# Side-chain replacements in a minibinder against a Bacillales DUF4176 protein

Target sequence: MEQHEQTEQKLLPIGSVVKFKDWDQTLMIYGRMQNDSKTLKRWDYVACFYPHGNLTADSNIFFNHKDISEIVFTGYVNEDEIAFRDALLEGIAKADQMAAAGSGTDHS

Starting binder sequence: MFELLKEFYKIIAMGLKKQMKTGKGASRDELNEFRKKFEELMKQGDEEAVKKYVKLVEKKVKN

Predicted structure:
């Protein structure tokens, strides 16, 4: 059935430690709303394996909030983190608005 | 030992990415078992056993 309210958070702060379904290695989020340079796809998060950290560029895992099955630890939140998170979310909303407008009006 | 840790978790990340994107390759359960055994061998401190196991896992993940 569902669904923990804790997974309704818009964006977790960096430093959060999470788990995927059927995967028992924890991951630590160190980036948010990042494009994968190979595919140009935007992902909610990029993480490294915990506690090893960002060992190599090939060890990073890009994923979306829906992939999280458990939040083990919520990262540090202060006024700077909240302000930056709000700016990220506003930037995403503007990008989504421009994508929708472009698909509907830029044909001639 | 640090180079072996880096090599192993590069292989695990490759396997997990493939599984998450395509559903192909080693399952999450298999990858969990590889990781569990690797960590056990690392705790024992037997570098030769760790090296052999990393090579074994590399073959299984890439095939």
């Amino acid at each position: 059935m569902e669904q923990h309210e804790q997974t309704e958070q818009k964006l977790l702060p960096i430093g959060s430690v999470v788990k995927f379904k059927d995967w028992d290695q924890t991951l630590m989020i160190y980036g948010r709303m990042q494009n994968d340079s190979k595919t140009l796809k935007r992902w909610d998060y990029v993480a490294c394996f915990y506690p090893h950290g960002n060992l190599t560029a090939d060890s990073n895992i890009f994923f979306n909030h829906k992939d999280i099955s458990e939040i083990v630890f919520t990262g540090y939140v202060n006024e700077d983190e909240i302000a930056f998170r709000d700016a990220l979310l506003e930037g995403i909303a503007k990008a989504d608005q421009m994508a929708a407008a472009g698909s509907g009006t830029d044909h001639s | 030992m640090f180079e072996l840790l880096k090599e192993f978790y590069k292989i695990i990340a490759m396997g997990l990415k493939k599984q998450m994107k395509t559903g192909k390759g080693a399952s999450r359960d298999e990858l969990n078992e590889f990781r569990k055994k690797f960590e056990e061998l690392m705790k024992q401190g037997d570098e030769e056993a760790v090296k052999k196991y990393v090579k074994l896992v590399e073959k299984k993940v890439k095939n």

The target is a DUF4176 domain-containing protein from Bacillales. The site combines strand residues such as F49 and I61 with loop residues from F20 to Q25 and from H52 to N60. The binder is a 63-residue, three-helix minibinder. Its helix 1 runs from target L55 past F49 to F20, while helix 2 lies along target K21 to Q25.

All structures and binding effects described here are computational predictions rather than measurements. Each design is made from, and compared with, the incumbent, meaning the best design so far.

## R28→A

With R28→A in helix 2, computed binding goes down. Binder R28 hydrogen-bonds to the backbone of target K21 and rests against target D22. Alanine has neither the reach nor a side-chain donor for this, which may explain why the design cannot be placed reliably on the target. The starting design remains the incumbent.

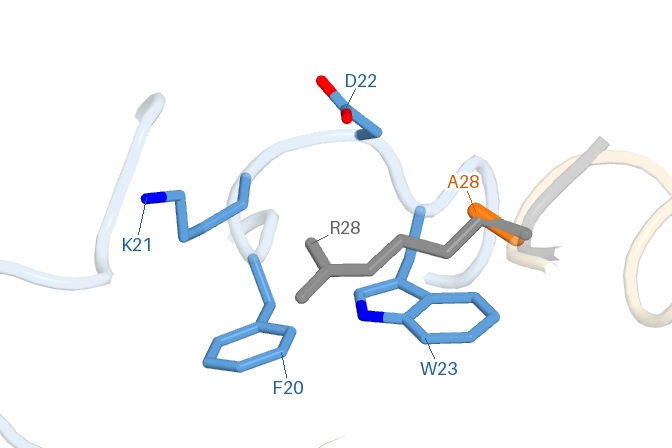
Binder R28→A near target F20, K21, D22 and W23, with the old side chain in gray, the new one in orange and target residues in blue. Throughout, dashed lines are the polar contacts of just the one model drawn; the text goes by what most predictions agree on, which may be fewer bonds.

## L5→Y + N32→Q

The pair L5→Y + N32→Q ranks worse and is dropped. In helix 1, binder L5 lies against target H52 and L55. In helix 2, binder N32 hydrogen-bonds to the backbone of target D22 and D24 while touching W23. Glutamine keeps the amide but carries it one methylene farther out, possibly spoiling that geometry. The new binding mode is uncertain, however, and this design alone cannot separate the replacements.

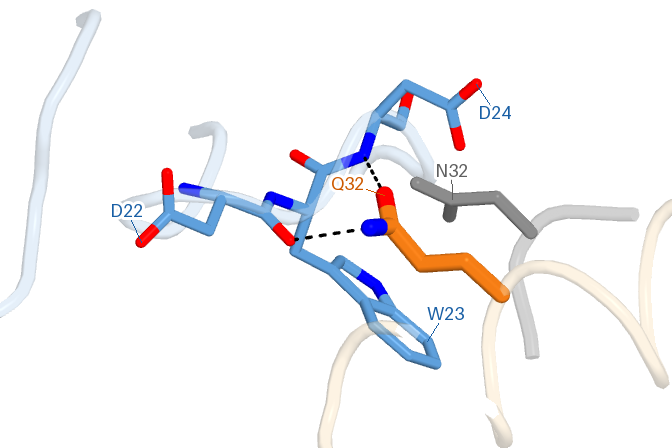
Binder N32→Q beside target D22, W23 and D24.

## F2→L

F2→L, at the start of helix 1, leaves computed binding about the same. The phenylalanine touches target L55, whereas the smaller leucine finds no consistent partner. Elsewhere, binder L16 picks up target I61, and binder K36 forms a salt bridge with target D24. The ring appears dispensable, or its loss is offset. The incumbent is unchanged.

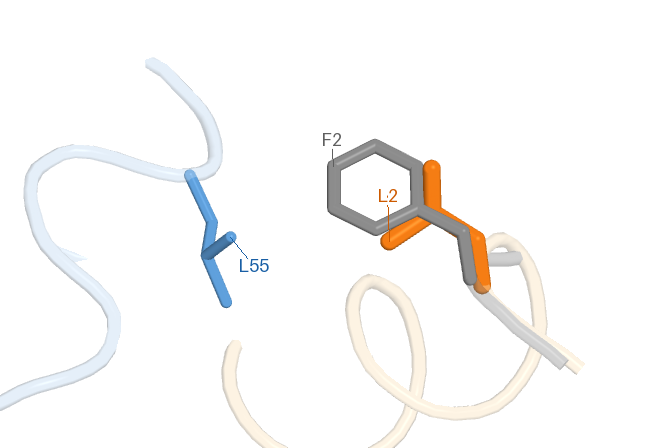
Binder F2→L next to target L55.

## I12→Y + A13→Y + D29→N + N32→W

I12→Y + A13→Y + D29→N + N32→W is computed to be unfavorable. In helix 1, binder I12 sits against target W23 and F49, and binder A13 against target F49 and S59. In helix 2, D29 only grazes target D22, while binder N32 bonds to the backbone of that loop. The design has no dependable bound orientation. Large aromatic rings may crowd these closely fitted positions, although no single replacement can be blamed. None is kept.

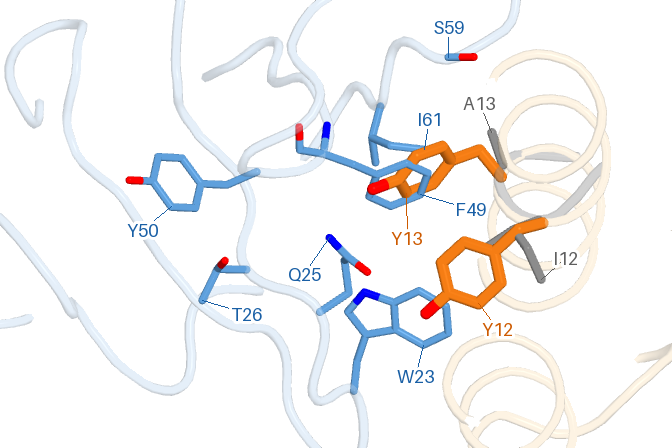
Binder A13→Y and I12→Y, laid onto the earlier design's pose, among target residues including W23, F49, S59 and I61.

## L5→Y

On its own, L5→Y ranks worse than the starting design. The leucine makes nonpolar contact with target H52 and L55; with tyrosine, the binder's placement becomes uncertain. A larger, more rigid side chain may fit poorly among its present neighbors at this end of helix 1. The incumbent keeps L5.

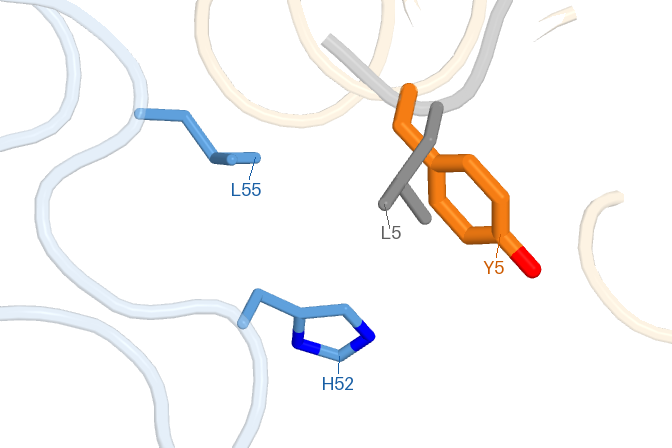
Binder L5→Y beside target H52 and L55.

## R35→W

Computed binding goes up with R35→W in helix 2. The arginine forms a salt bridge with target D24 and a hydrogen bond with Q25. Tryptophan gives these up and settles against target W23, Q25, F49 and H52. Covering this largely aromatic patch with an indole is probably worth more than polar interactions that compete with water.

Helix 1 contacts also shift. Binder Y9 trades target F49 for L55, binder F2 and L5 lose target L55 and H52 respectively, and binder K21 gains a salt bridge with target D36. This design becomes the incumbent.

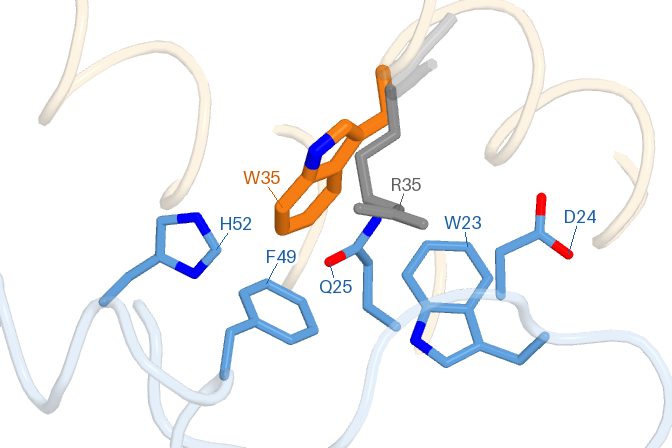
Binder R35→W among target W23, D24, Q25, F49 and H52.

## L56→F

L56→F is computed to be roughly neutral. Neither leucine nor phenylalanine at this helix 3 position makes lasting contact with the target, so the added nonpolar surface presumably has nothing to bind. The replacement is not retained.

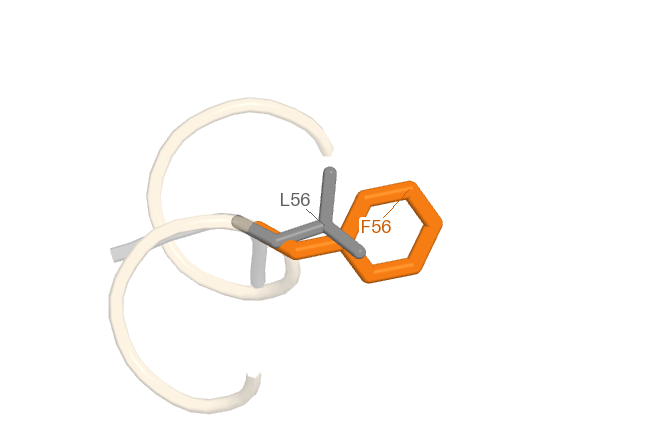
Binder L56→F, with no target residue close enough to be drawn.

## M20→R

M20→R, late in helix 1, ranks worse. The methionine rests on target F20. Arginine keeps that contact, reaches target F63, hydrogen-bonds to the F62 backbone and forms a salt bridge with D67; binder F2 also regains target L55. These added contacts do not explain the decline. One possibility is that removing water from a charged group beside aromatic residues costs more than the new bonds return. Binder M20 stays.

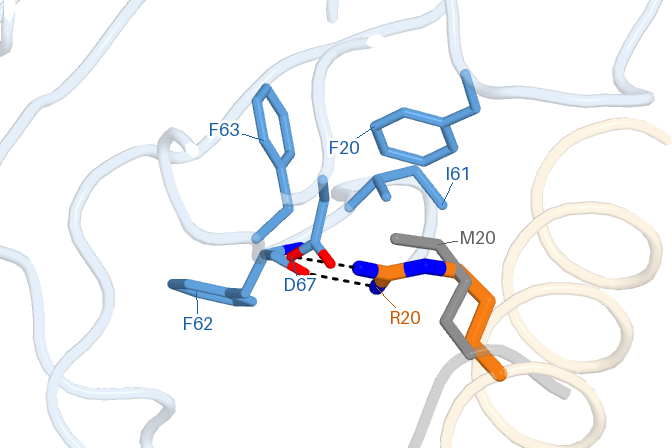
Binder M20→R near target F20, I61, F62, F63 and D67.

## A13→G + M20→F

With A13→G + M20→F, computed binding goes down sharply. In the incumbent, these helix 1 positions meet target F49 and S59, and target F20, respectively; the new design yields no trustworthy complex. Glycine removes a packing methyl group and tends to destabilize helices, while phenylalanine is less adaptable than methionine. Either could contribute, and both are discarded.

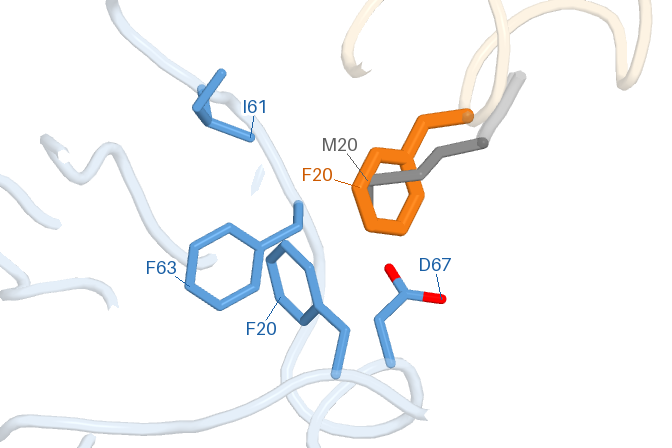
Binder M20→F near target F20, I61, F63 and D67.

## N32→R

The single replacement N32→R is computed to be strongly unfavorable. The short amide of binder N32 bonds to the backbone of target D22 and D24 and fits against W23. With arginine, no clear binding mode emerges. The acidic target residues might seem to invite a positive charge, but the result suggests that size and backbone hydrogen-bond geometry matter more here. The incumbent stands.

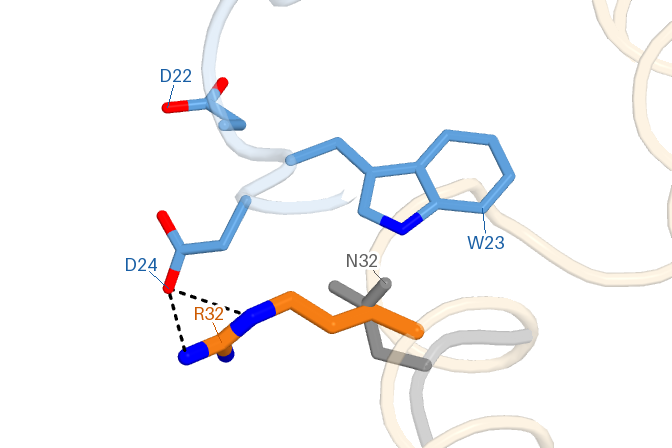
Binder N32→R beside target D22, W23 and D24.

## K6→N + A13→V + K21→N + N32→K

The design carrying K6→N + A13→V + K21→N + N32→K ranks far worse and is set aside. In the incumbent, binder K6 touches target T56, binder A13 fits against target F49 and S59, and binder K21 pairs with target D36. The new complex is too uncertain to read. Losing the binder N32 amide at the target loop is a plausible cause, given N32→R, but the branched valine and the loss of the two lysines may also matter.

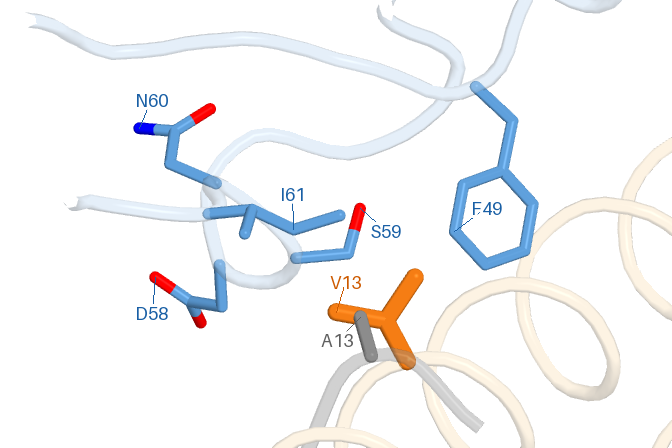
Binder A13→V near target F49, D58, S59, N60 and I61.

## Y9→F + K17→R

Y9→F + K17→R, both in helix 1, is computed to be favorable. Without the hydroxyl, binder F9 keeps target H52 and L55 and adds F49. Binder R17 preserves the lysine's hydrogen bonds to the backbone of target D58 and N60, but loses a further bond to N60 and the contact with I61.

Elsewhere, binder L5 gains target L55, binder L16 shifts from target F49 to I61, and binder K6 and K21 release target T56 and D36. Closer aromatic packing could explain the gain, though neither replacement is tested alone. Both enter the incumbent.

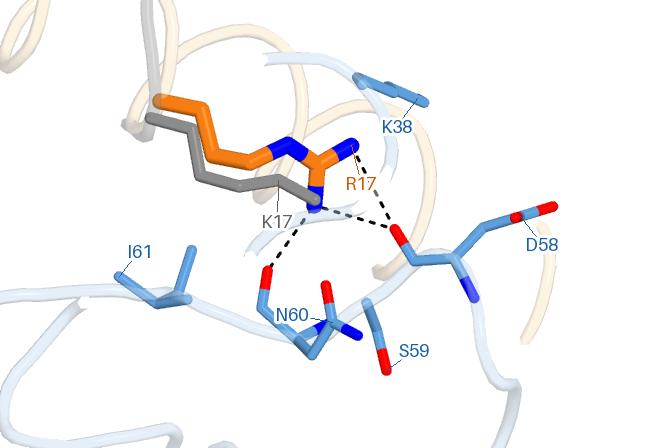
Binder K17→R near target K38, D58, S59, N60 and I61.

## R17→Y + L31→W

Computed binding goes down steeply with R17→Y + L31→W. Binder R17 donates hydrogen bonds to the backbone of target D58 and N60, and binder L31, in helix 2, leans on target W23. Tyrosine is unlikely to bridge backbone carbonyls as arginine does, and tryptophan may be too large for the leucine's place. Without a reliable model of the complex, both explanations are tentative. Neither replacement is kept.

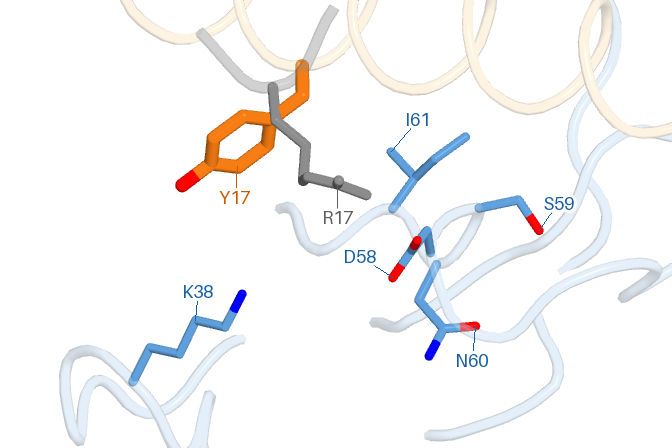
Binder R17→Y near target K38, D58, S59, N60 and I61.

## M20→Q

M20→Q ranks far worse. In this incumbent, the methionine touches target F20 and D67. Glutamine turns instead to target W43 and the F62 backbone, and binder L16 moves from target F20 to F49. Although binder W35 gains a hydrogen bond to target Q25, target F20 loses its nonpolar partners. Together with M20→R, this suggests that the position prefers a hydrophobic side chain. Methionine is retained.

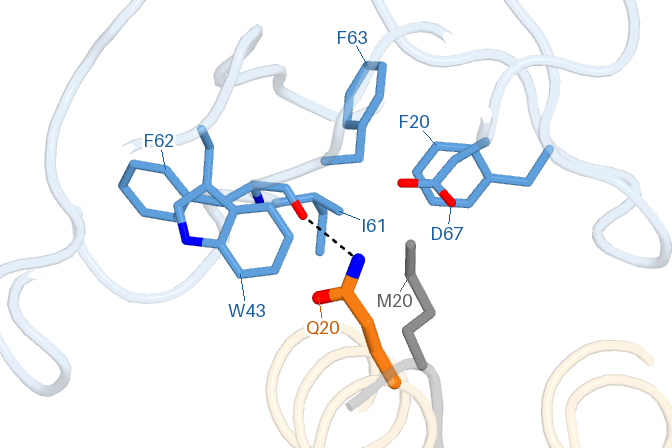
Binder M20→Q among target residues including F20, W43, F62 and D67.

## A26→V + R28→K + W35→R + E47→K

The combination A26→V + R28→K + W35→R + E47→K is computed to be highly unfavorable. Binder positions 26, in a loop, and 47, in helix 3, have no persistent target partner before or after. Binder K28 keeps the bond to the target K21 backbone and adds W23. Binder R35, however, holds only target Q25, giving up W23, F49 and H52. That reversal is the likeliest cause, given the earlier gain from R35→W alone, but it is not isolated here. The incumbent is unchanged.

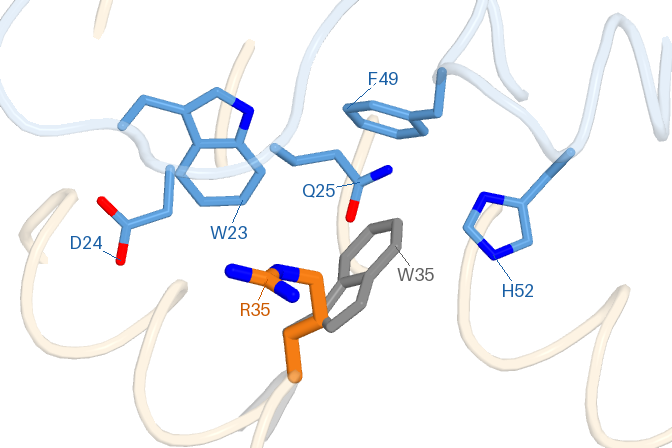
Binder W35→R among target W23, D24, Q25, F49 and H52.

## L5→M + F9→T

L5→M + F9→T ranks about level with the incumbent. Binder position 5 moves from target L55 to H52, while binder T9 keeps target F49 and H52 but loses L55. Binder K6 now touches target L55 and T56, and binder L16 regains target F49. This stretch of helix 1 seems able to redistribute its contacts, so a ring at position 9 is not essential. The pair is not carried forward.

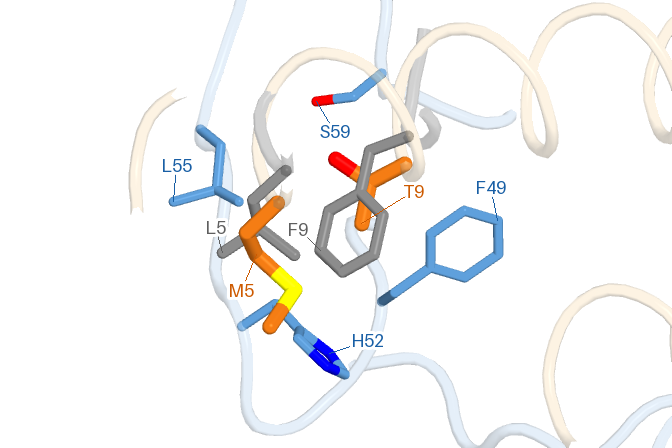
Binder F9→T and L5→M near target F49, H52, L55 and S59.

## K21→R

With K21→R at the end of binder helix 1, computed binding goes up. The lysine only brushes target T39, whereas arginine lies against target W43. A flat, positively charged guanidinium group suits an indole ring, which may account for the gain. Binder W35 also acquires a hydrogen bond to target Q25. This design becomes the incumbent.

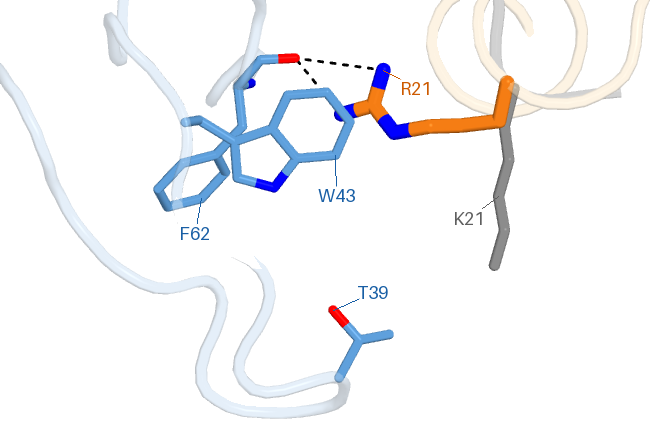
Binder K21→R near target T39, W43 and F62.

## F2→L + L5→Y + A26→V + K51→E

F2→L + L5→Y + A26→V + K51→E ranks better, and all four replacements are kept. Binder L2 reaches target L55, where the incumbent's phenylalanine has no stable contact, and binder position 5 switches from target L55 to H52. Binder K6 gains target L55 and T56, binder R17 adds a hydrogen bond to target N60, and binder L16 loses target I61. Positions 26, in the loop, and 51, in helix 3, still have no regular target partner.

In the starting design, F2→L alone is neutral and L5→Y alone unfavorable. The smaller residue at position 2 may make room for the tyrosine, but the intervening or accompanying replacements could also be responsible.

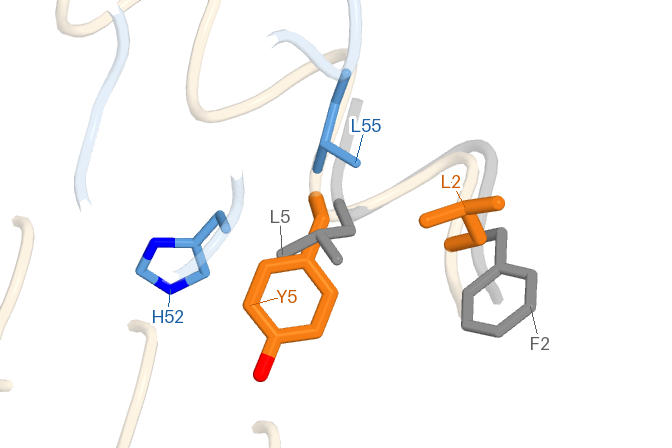
Binder L5→Y and F2→L beside target H52 and L55.

## F2→L + L5→Y + Y9→F + K17→R + K21→R + A26→V + R35→W + K51→E

The design with these accumulated replacements is the best overall. It ranks far better than the start, and its interface is predicted with confidence.

Final binder sequence: MLELYKEFFKIIAMGLRKQMRTGKGVSRDELNEFWKKFEELMKQGDEEAVEKYVKLVEKKVKN

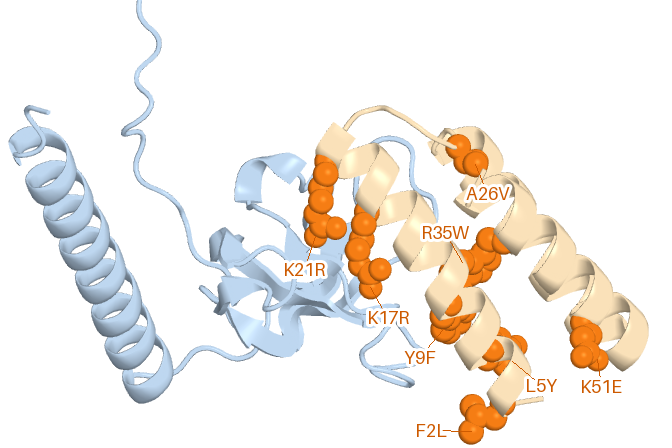
The whole final complex, with the target in pale blue, the binder in pale orange and side chains that differ from the start as orange spheres.

The predictions favor a binder that covers the target's aromatic surface with nonpolar side chains. Tryptophan at binder position 35 spans target W23, F49 and H52, supported by binder I12, L16, L31 and a small A13. Over target F20, methionine at binder position 20 is preferred to arginine or glutamine, even though those form new hydrogen bonds.

Around this center, the predictions favor polar side chains that reach the target backbone: binder N32 for target D22 and D24, a long basic residue at 28 for target K21, and another at 17 for target D58 and N60. Arginine at binder position 21 adds target W43 and, in the final model, the F62 backbone. Binder positions 2, 5 and 9, facing target H52 and L55, are more tolerant and best varied together.

On the same computed evidence, the changes to avoid are a polar residue at binder position 20, truncation at 28 and loss of the tryptophan at 35. Every design that replaces binder A13 or N32 also ranks worse, although only N32→R is tested alone.